# Design review: an antibody Fv against a bacterial VRR-NUC domain-containing protein

The starting design was an antibody Fv whose heavy-chain loops lay across strands and flanking helices of the target, a bacterial VRR-NUC domain-containing protein.

Target sequence: MDKVQNIVRHADVSEKAIERYLCKVVKQLGGVCLKYSNPGATGYPDRVALMPAGVCLWFELKSKGRKVSKVQAIRIKELESIGHAVYVCDSKESINTVFSELRYDI

Starting design: VH: QVQLVQSGAEVKKPGSSVKVSCKASGGDFSNAGFHWVRQAPGQGLEWIGRIIAWYGSINYNQKFKGRATITADKSTSTAYMELSSLRSEDTAVYYCARSLGGPRMGFDYWGQGTLVTVSS VL: QIQLTQSPSSLSASVGDRVTITCSASSSILNLYWYQQKPGKAPKAWIYYTNKLESGVPSRFSGSGSGTDYTLTISSLQPEDFATYYCQQAYGNLWTFGGGTKVEIK

Predicted structure:
Amino acid sequence: MDKVQNIVRHADVSEKAIERYLCKVVKQLGGVCLKYSNPGATGYPDRVALMPAGVCLWFELKSKGRKVSKVQAIRIKELESIGHAVYVCDSKESINTVFSELRYDI
Amino acid sequence: QVQLVQSGAEVKKPGSSVKVSCKASGGDFSNAGFHWVRQAPGQGLEWIGRIIAWYGSINYNQKFKGRATITADKSTSTAYMELSSLRSEDTAVYYCARSLGGPRMGFDYWGQGTLVTVSS
Amino acid sequence: QIQLTQSPSSLSASVGDRVTITCSASSSILNLYWYQQKPGKAPKAWIYYTNKLESGVPSRFSGSGSGTDYTLTISSLQPEDFATYYCQQAYGNLWTFGGGTKVEIK
Repeated sequence: MDKVQNIVRHADVSEKAIERYLCKVVKQLGGVCLKYSNPGATGYPDRVALMPAGVCLWFELKSKGRKVSKVQAIRIKELESIGHAVYVCDSKESINTVFSELRYDI
Repeated sequence: QVQLVQSGAEVKKPGSSVKVSCKASGGDFSNAGFHWVRQAPGQGLEWIGRIIAWYGSINYNQKFKGRATITADKSTSTAYMELSSLRSEDTAVYYCARSLGGPRMGFDYWGQGTLVTVSS
Repeated sequence: QIQLTQSPSSLSASVGDRVTITCSASSSILNLYWYQQKPGKAPKAWIYYTNKLESGVPSRFSGSGSGTDYTLTISSLQPEDFATYYCQQAYGNLWTFGGGTKVEIK
């Protein structure tokens, strides 16, 4: 990979690059990483990680330093109120931390 | 390594309030749930409530709703529990504890405990 | 709200004994958590997700169960195992504890 391709991939260390990394980790752990989109209701998390043993984890992916919007916070609270885990991650390191603390081998 | 360090012991009069702090270091403070659990002398564990720090989502044990107020300050990585209208039966060690949700709905780390004594 | 009943409330046993502690839920739950507490100290996470040992927990400990009936077993009791053990569940984002089982030296 040359430096120009590395610069493009570093620019992708925005939400898209973080999203690709999440899906790679989820697949390596035996799960399915689905993109969630709801044209009729905005603000839901970007990804649903369906892990082995019926575990469902939601991920809101942000560019580094970005905060969730007010609408996103409302949706996250809705999901949490019915027992769903939602994690906000802005880097490969934050993704690694979440899975490591959940006791997955990554 | 996650550590939870709580504020020191307190002696309070009936009818007053107490606010206990729990400073977290290590781990992911924002995504974690911070719980308060108390243990009266010689008794078992009783869950008070939980906050998820970054969006302020709070659940209370119904027994404490209206008396307990749980908050978190992300800038200092500190969770708080305030209990009002104190009675002698509120004398207990108050613990903070952390959960991460999903397969980690249990409490993986606990603070050292804060003795609150309510005496007339 | 789901109630957890631990049995026995206390037991006396000798070093080397096999010890079994039960935790029964008032309605079906998905997973159970166990804590060890020694006098004057905070509880420690011991078993999570029904049967997974926390880091540093000796292999003589095991957890099992499903539905409403769960157990913690110590295959060969050691002097450091004399403590009180609590079960806990979190179904529906409501955390409840069992009443505890005190394991004492005979």

Numbering is sequential along each chain and follows no antibody scheme. Binder residues are labelled heavy or light.

Heavy Asn31 and Leu100 met the target strand carrying Tyr87 and Val88, while heavy Trp54 and Tyr55 covered target Val68, Val88 and Ile76. Salt bridges joined heavy Arg50 to target Glu80, heavy Arg98 to target Glu101, and light Glu54 to target Arg103.

All structures and outcomes here are a model's predictions, unverified by experiment. Each candidate was built from and compared with the parent, the best design up to that point.

## Candidate 1

With heavy p.Tyr55Arg and light p.Ser55Ala, the design underperformed in silico. Heavy Tyr55, in CDR-H2, had rested on target Ile76, while light Ser55, in CDR-L2, only grazed target Arg103. No reliable pose emerged, but a charged arginine plausibly suited isoleucine less well than an aromatic ring did. The parent was kept.

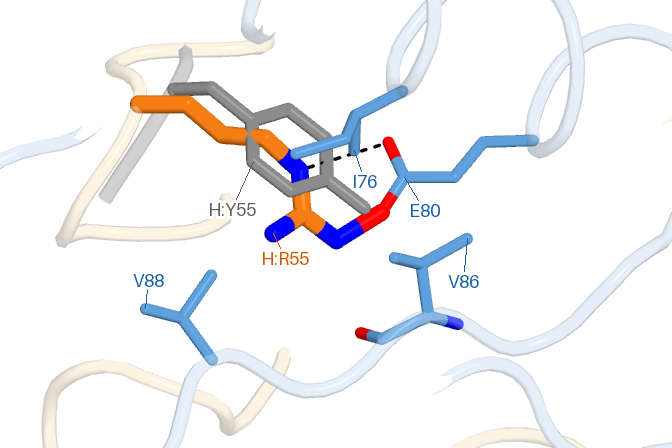
Heavy p.Tyr55Arg is shown near target Ile76, Glu80 and Val88, with the old side chain gray, the new one orange and target residues blue. Here and below, any dashes link polar atoms that lie close in one sampled model; the text goes by what most predictions agree on, which may be fewer bonds.

## Candidate 2

Heavy p.Asn31Trp, in CDR-H1, made binding less likely, by the model, and was dropped. The asparagine had lain against target Tyr87 and hydrogen-bonded to the backbone of target Val88. The candidate could not be placed with confidence; tryptophan may have been too bulky to preserve that close polar fit.

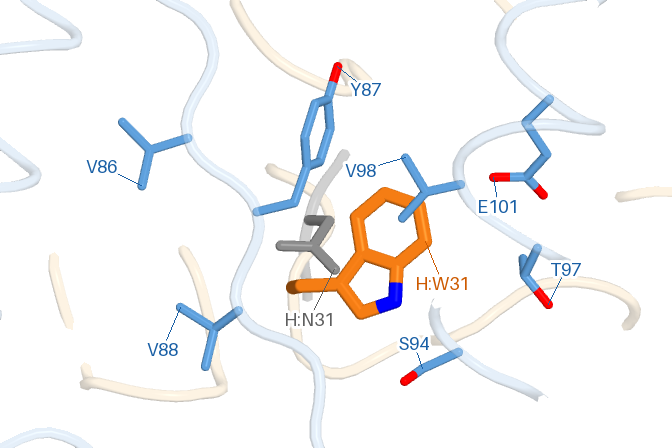
Heavy p.Asn31Trp is shown with target Tyr87, Val88 and Val98.

## Candidate 3

Pairing heavy p.Gly101Pro with light p.Leu32Val gave a design that outperformed the parent in silico and replaced it. In CDR-H3, the proline packed against target Ala85 and Tyr87, which glycine had only brushed, although heavy Leu100 lost its backbone hydrogen bond to target Tyr87. Light position 32, in CDR-L1, made no lasting contact before or after. Added packing and a stiffer loop could explain the gain, but the proline was not tested alone.

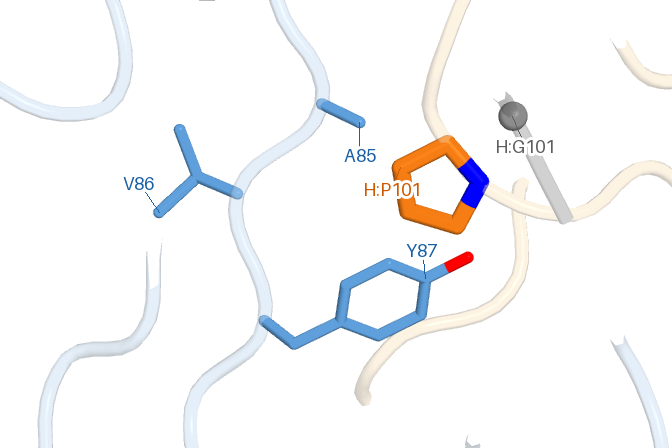
Heavy p.Gly101Pro is shown beside target Ala85, Val86 and Tyr87.

## Candidate 4

Heavy p.Asp28Glu and heavy p.Gly102Leu together underperformed in silico and were set aside. Heavy Asp28, in CDR-H1, had made a backbone hydrogen bond to target Glu101, and heavy Gly102, in CDR-H3, had just reached target Ala85. Leucine might have crowded the loop, though there was no dependable pose to confirm this.

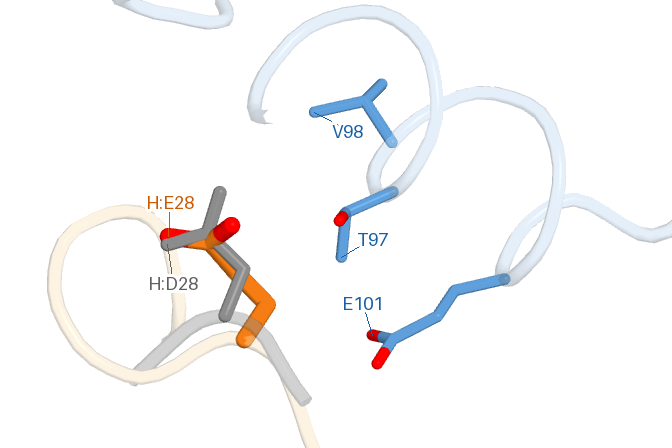
Heavy p.Asp28Glu is shown with target Thr97, Val98 and Glu101.

## Candidate 5

A design carrying heavy p.Pro101Leu, heavy p.Met105Leu and light p.Gly92Asn was less likely to bind, by the model, so the parent stayed. Of the replaced residues, only heavy Pro101 had held steady contacts, with target Ala85 and Tyr87. Losing its rigid ring is one possible cause, but the new pose was uncertain.

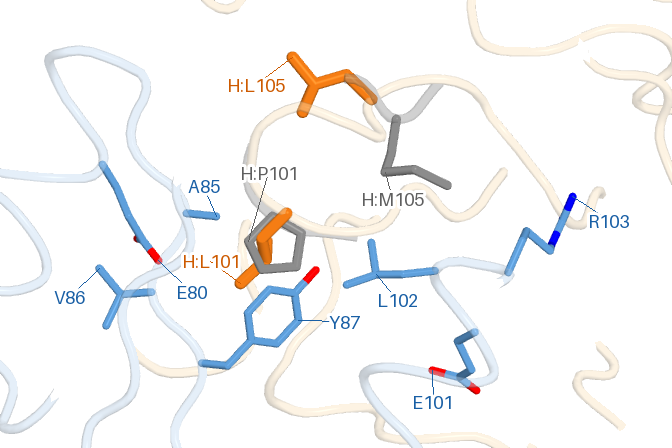
Heavy p.Pro101Leu and p.Met105Leu are shown with target Ala85, Tyr87 and Leu102.

## Candidate 6

Heavy p.Asn31Lys with heavy p.Trp54Val underperformed by a wide margin in silico and was discarded. The pair removed both the amide that bonded to the target Val88 backbone and the broad CDR-H2 ring that covered target Val68 and Val88. The model settled on no pose, perhaps because neighbouring holds on the same strand went at once.

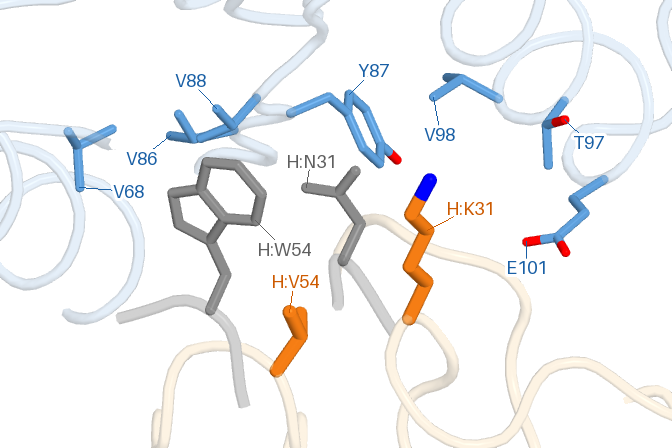
Heavy p.Asn31Lys and p.Trp54Val are shown with target Val68, Tyr87 and Val88.

## Candidate 7

After heavy p.Arg98His and light p.Asn93Ser, binding was less likely, by the model, and neither was retained. Heavy Arg98, in CDR-H3, had formed a salt bridge with target Glu101, and light Asn93, in CDR-L3, had touched target Ser81. The new contacts were unresolved, but histidine, shorter and mostly neutral, would probably replace that bridge poorly.

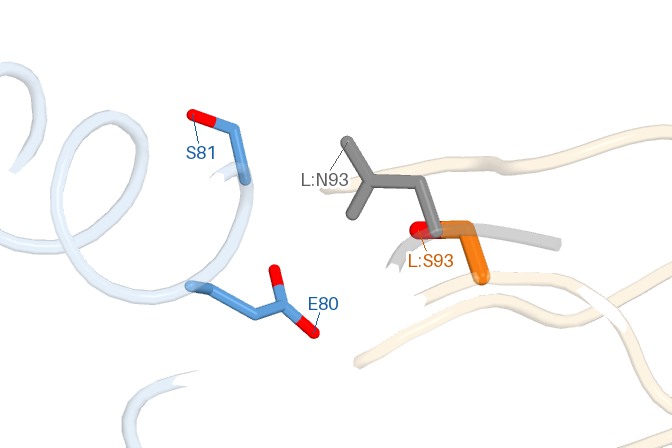
Light p.Asn93Ser is shown near target Glu80 and Ser81.

## Candidate 8

The CDR-H3 substitutions heavy p.Leu100Phe and heavy p.Pro101Phe underperformed in silico, leaving the parent in place. The leucine had leaned on target Glu101, and the proline on target Ala85 and Tyr87. Adjacent aromatic rings may have needed more room than this surface offered, although no trustworthy pose was obtained.

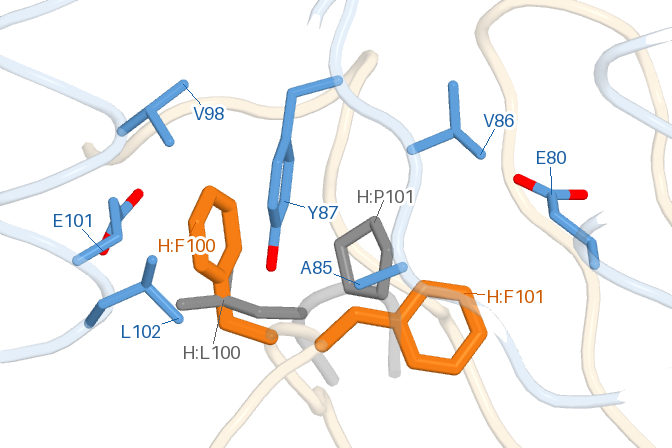
Heavy p.Leu100Phe and p.Pro101Phe are shown with target Ala85, Tyr87 and Glu101.

## Candidate 9

Heavy p.Asp108Lys and light p.Tyr48Trp made the design more likely to bind, by the model, and both were carried forward. At light framework position 48, tryptophan lay against target Arg103, which tyrosine had scarcely reached; a larger aromatic face generally suits arginine. The new CDR-H3 lysine put a like charge near that arginine, where aspartate had made no steady contact, so it offered no obvious explanation for the gain.

Elsewhere, heavy Leu100 gained packing against target Tyr87 and Val98, and heavy Arg104 gained a hydrogen bond to the target Leu102 backbone. Heavy Pro101 lost its packing against target Ala85. Neither substitution was tested separately.

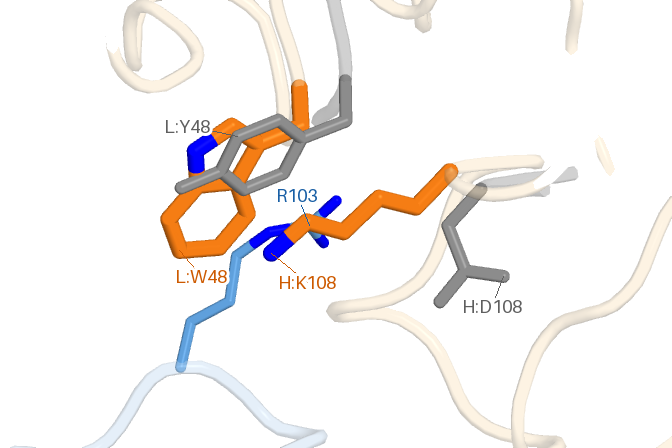
Light p.Tyr48Trp and heavy p.Asp108Lys are shown with target Arg103.

## Candidate 10

On its own, heavy p.Asn31Met underperformed in silico and was not kept. Methionine packed against target Tyr87, Val88 and Val98 but gave up the hydrogen bond to the Val88 backbone. Heavy Asp28 also lost its backbone bond to target Glu101. Wider hydrophobic contact apparently did not repay these polar losses.

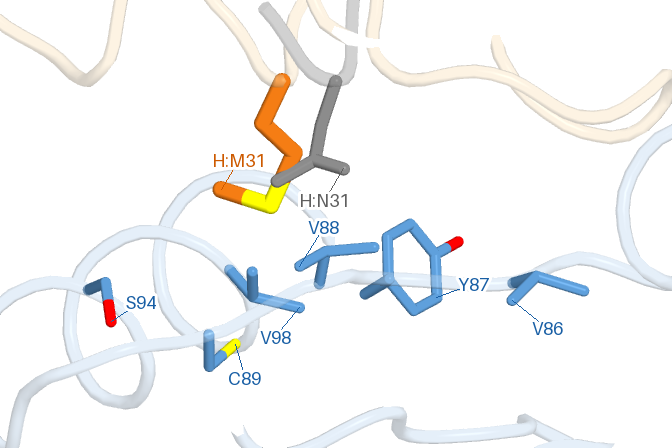
Heavy p.Asn31Met is shown among target Tyr87, Val88 and Val98.

## Candidate 11

Combining heavy p.Arg50Thr and heavy p.Arg98Asp made binding far less likely, by the model, and the parent stood. Heavy Arg50, in CDR-H2, had no stable contact in this parent, whereas heavy Arg98 still paired with target Glu101. The candidate's placement was unreliable, but aspartate would be expected to turn that attraction into repulsion.

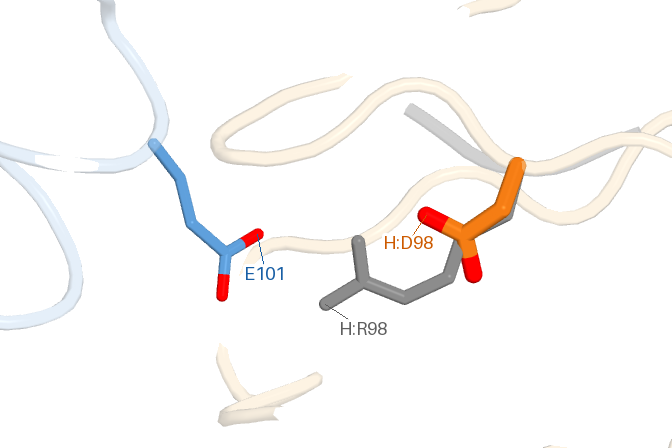
Heavy p.Arg98Asp is shown near target Glu101, with the candidate laid onto the parent's pose.

## Candidate 12

Heavy p.Arg104Met plus light p.Trp48Lys underperformed in silico and went no further. The CDR-H3 arginine had hydrogen-bonded to the backbones of target Leu102 and Arg103 and rested on target Tyr104; methionine held no steady contact. Light Lys48 still touched target Arg103, but now brought a like charge close to it.

Heavy Asp28 also lost its bond to target Glu101. A restored bridge from heavy Arg50 to target Glu80, and new packing of heavy Asn31 on target Val88 and heavy Pro103 on target Gly83, seemingly fell short of compensating.

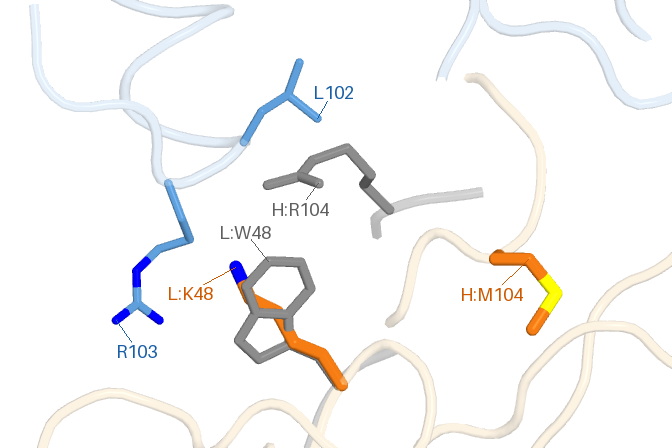
Heavy p.Arg104Met and light p.Trp48Lys are shown with target Leu102 and Arg103, with the parent laid onto the new pose.

## Candidate 13

Heavy p.Asn31Leu left the design much less likely to bind, by the model, and was rejected. No convincing pose was found. Leucine is close to asparagine in size, but its side chain cannot hydrogen-bond to the target Val88 backbone, suggesting that the amide mattered beyond simply filling space.

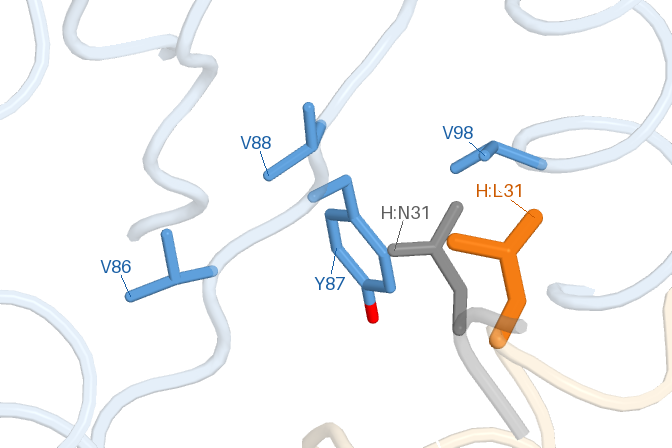
Heavy p.Asn31Leu is shown beside target Tyr87, Val88 and Val98.

## Candidate 14

With heavy p.Asn31Ile and light p.Trp48Glu, the candidate underperformed severely in silico and was dropped. It lacked both the amide facing target Val88 and the ring against target Arg103, and its pose remained undetermined. Glutamate could in principle pair with that arginine, but any such benefit appeared insufficient.

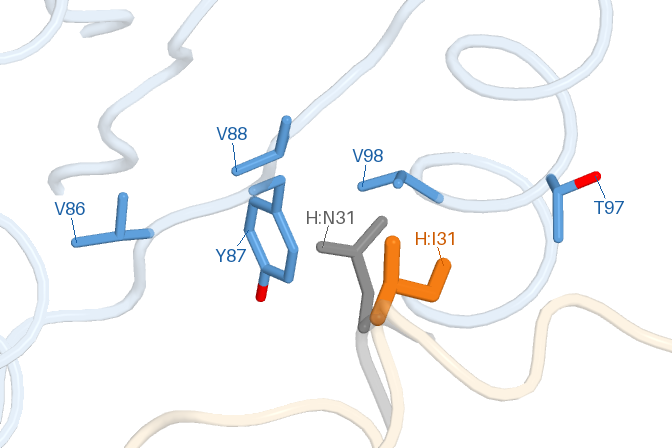
Heavy p.Asn31Ile is shown with target Tyr87, Val88 and Thr97.

## Candidate 15

Heavy p.Ser30Gly, in CDR-H1, outperformed in silico and became the new parent. Neither residue made steady contact with the target, yet neighbouring heavy Asn31 gained packing against target Val88, and heavy Arg50 regained its salt bridge with target Glu80. The effect was presumably indirect, with glycine's backbone freedom letting the loop settle differently.

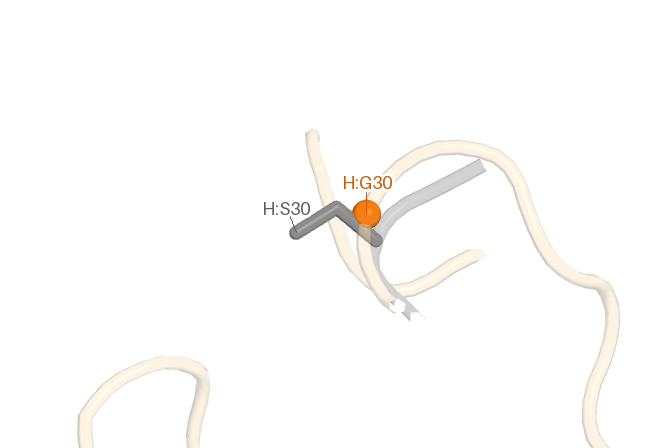
Heavy p.Ser30Gly is shown with no target residue close enough to draw.

## Candidate 16

Together, heavy p.Gly56Asp, heavy p.Phe107Ile and light p.Trp95Phe made binding more likely, by the model, and were kept. Heavy position 56, in CDR-H2, only skimmed target Lys77 before and after, and the other sites, in CDR-H3 and CDR-L3, had no steady contact. Direct contacts therefore did not explain the result.

Elsewhere, new packing joined heavy Tyr55 to target Ala73, heavy Lys108 to target Arg103, and light Asn93 to target Glu80. Heavy Ile52 stopped packing against target Glu80, as did heavy Pro101 against target Tyr87, and heavy Arg104 lost its hydrogen bond to the target Arg103 backbone. The loops may have reseated as a group.

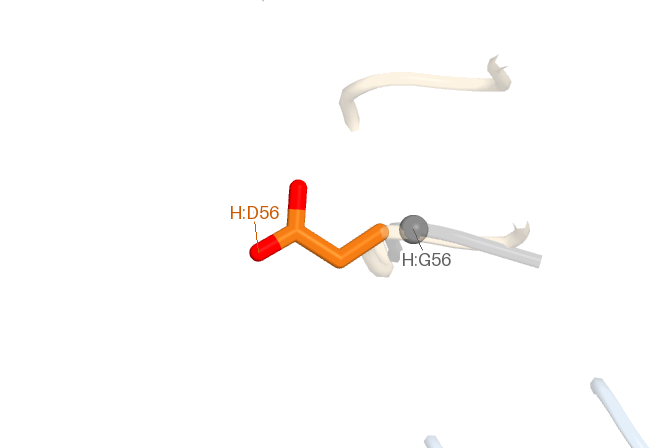
Heavy p.Gly56Asp is shown without target residues, none being near enough to draw.

## The resulting design

Candidate 16 was the best overall and far outperformed the starting design in silico, with a confidently predicted interface. Its heavy chain carried p.Ser30Gly, p.Gly56Asp, p.Gly101Pro, p.Phe107Ile and p.Asp108Lys, and its light chain carried p.Leu32Val, p.Tyr48Trp and p.Trp95Phe.

Final sequence: VH: QVQLVQSGAEVKKPGSSVKVSCKASGGDFGNAGFHWVRQAPGQGLEWIGRIIAWYDSINYNQKFKGRATITADKSTSTAYMELSSLRSEDTAVYYCARSLPGPRMGIKYWGQGTLVTVSS VL: QIQLTQSPSSLSASVGDRVTITCSASSSILNVYWYQQKPGKAPKAWIWYTNKLESGVPSRFSGSGSGTDYTLTISSLQPEDFATYYCQQAYGNLFTFGGGTKVEIK

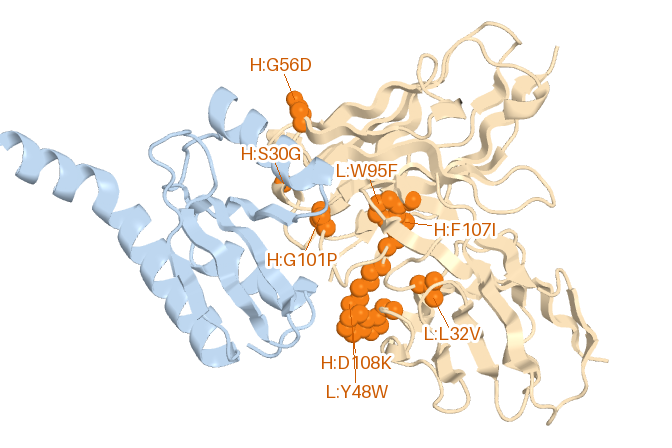
The whole final complex is shown with the target pale blue, the binder pale orange and side chains that differ from the start as orange spheres.

## What this target wants from a binder

The predictions most clearly favored asparagine at heavy 31, bonded to the target Val88 backbone. Around it, they favored aromatics at heavy 54 and 55 over target Val68, Ile76 and Val88, and leucine and proline at heavy 100 and 101 beside target Tyr87. Among the charged contacts, they favored arginines at heavy 98 and, less certainly, heavy 50, facing target Glu101 and Glu80, with light Trp48 and Glu54 meeting target Arg103. Heavy Arg104 also appeared worth keeping, though its partners shifted. Apart from heavy 31, these preferences rested on combined substitutions or modelled contacts alone.

The predictions argued against hydrophobic replacements at heavy 31 and, more tentatively, against extra bulk at heavy 100 to 102, loss of positive charge at heavy 98, and charged residues at light 48. They also favored some changes outside the direct contacts, most clearly glycine at heavy 30.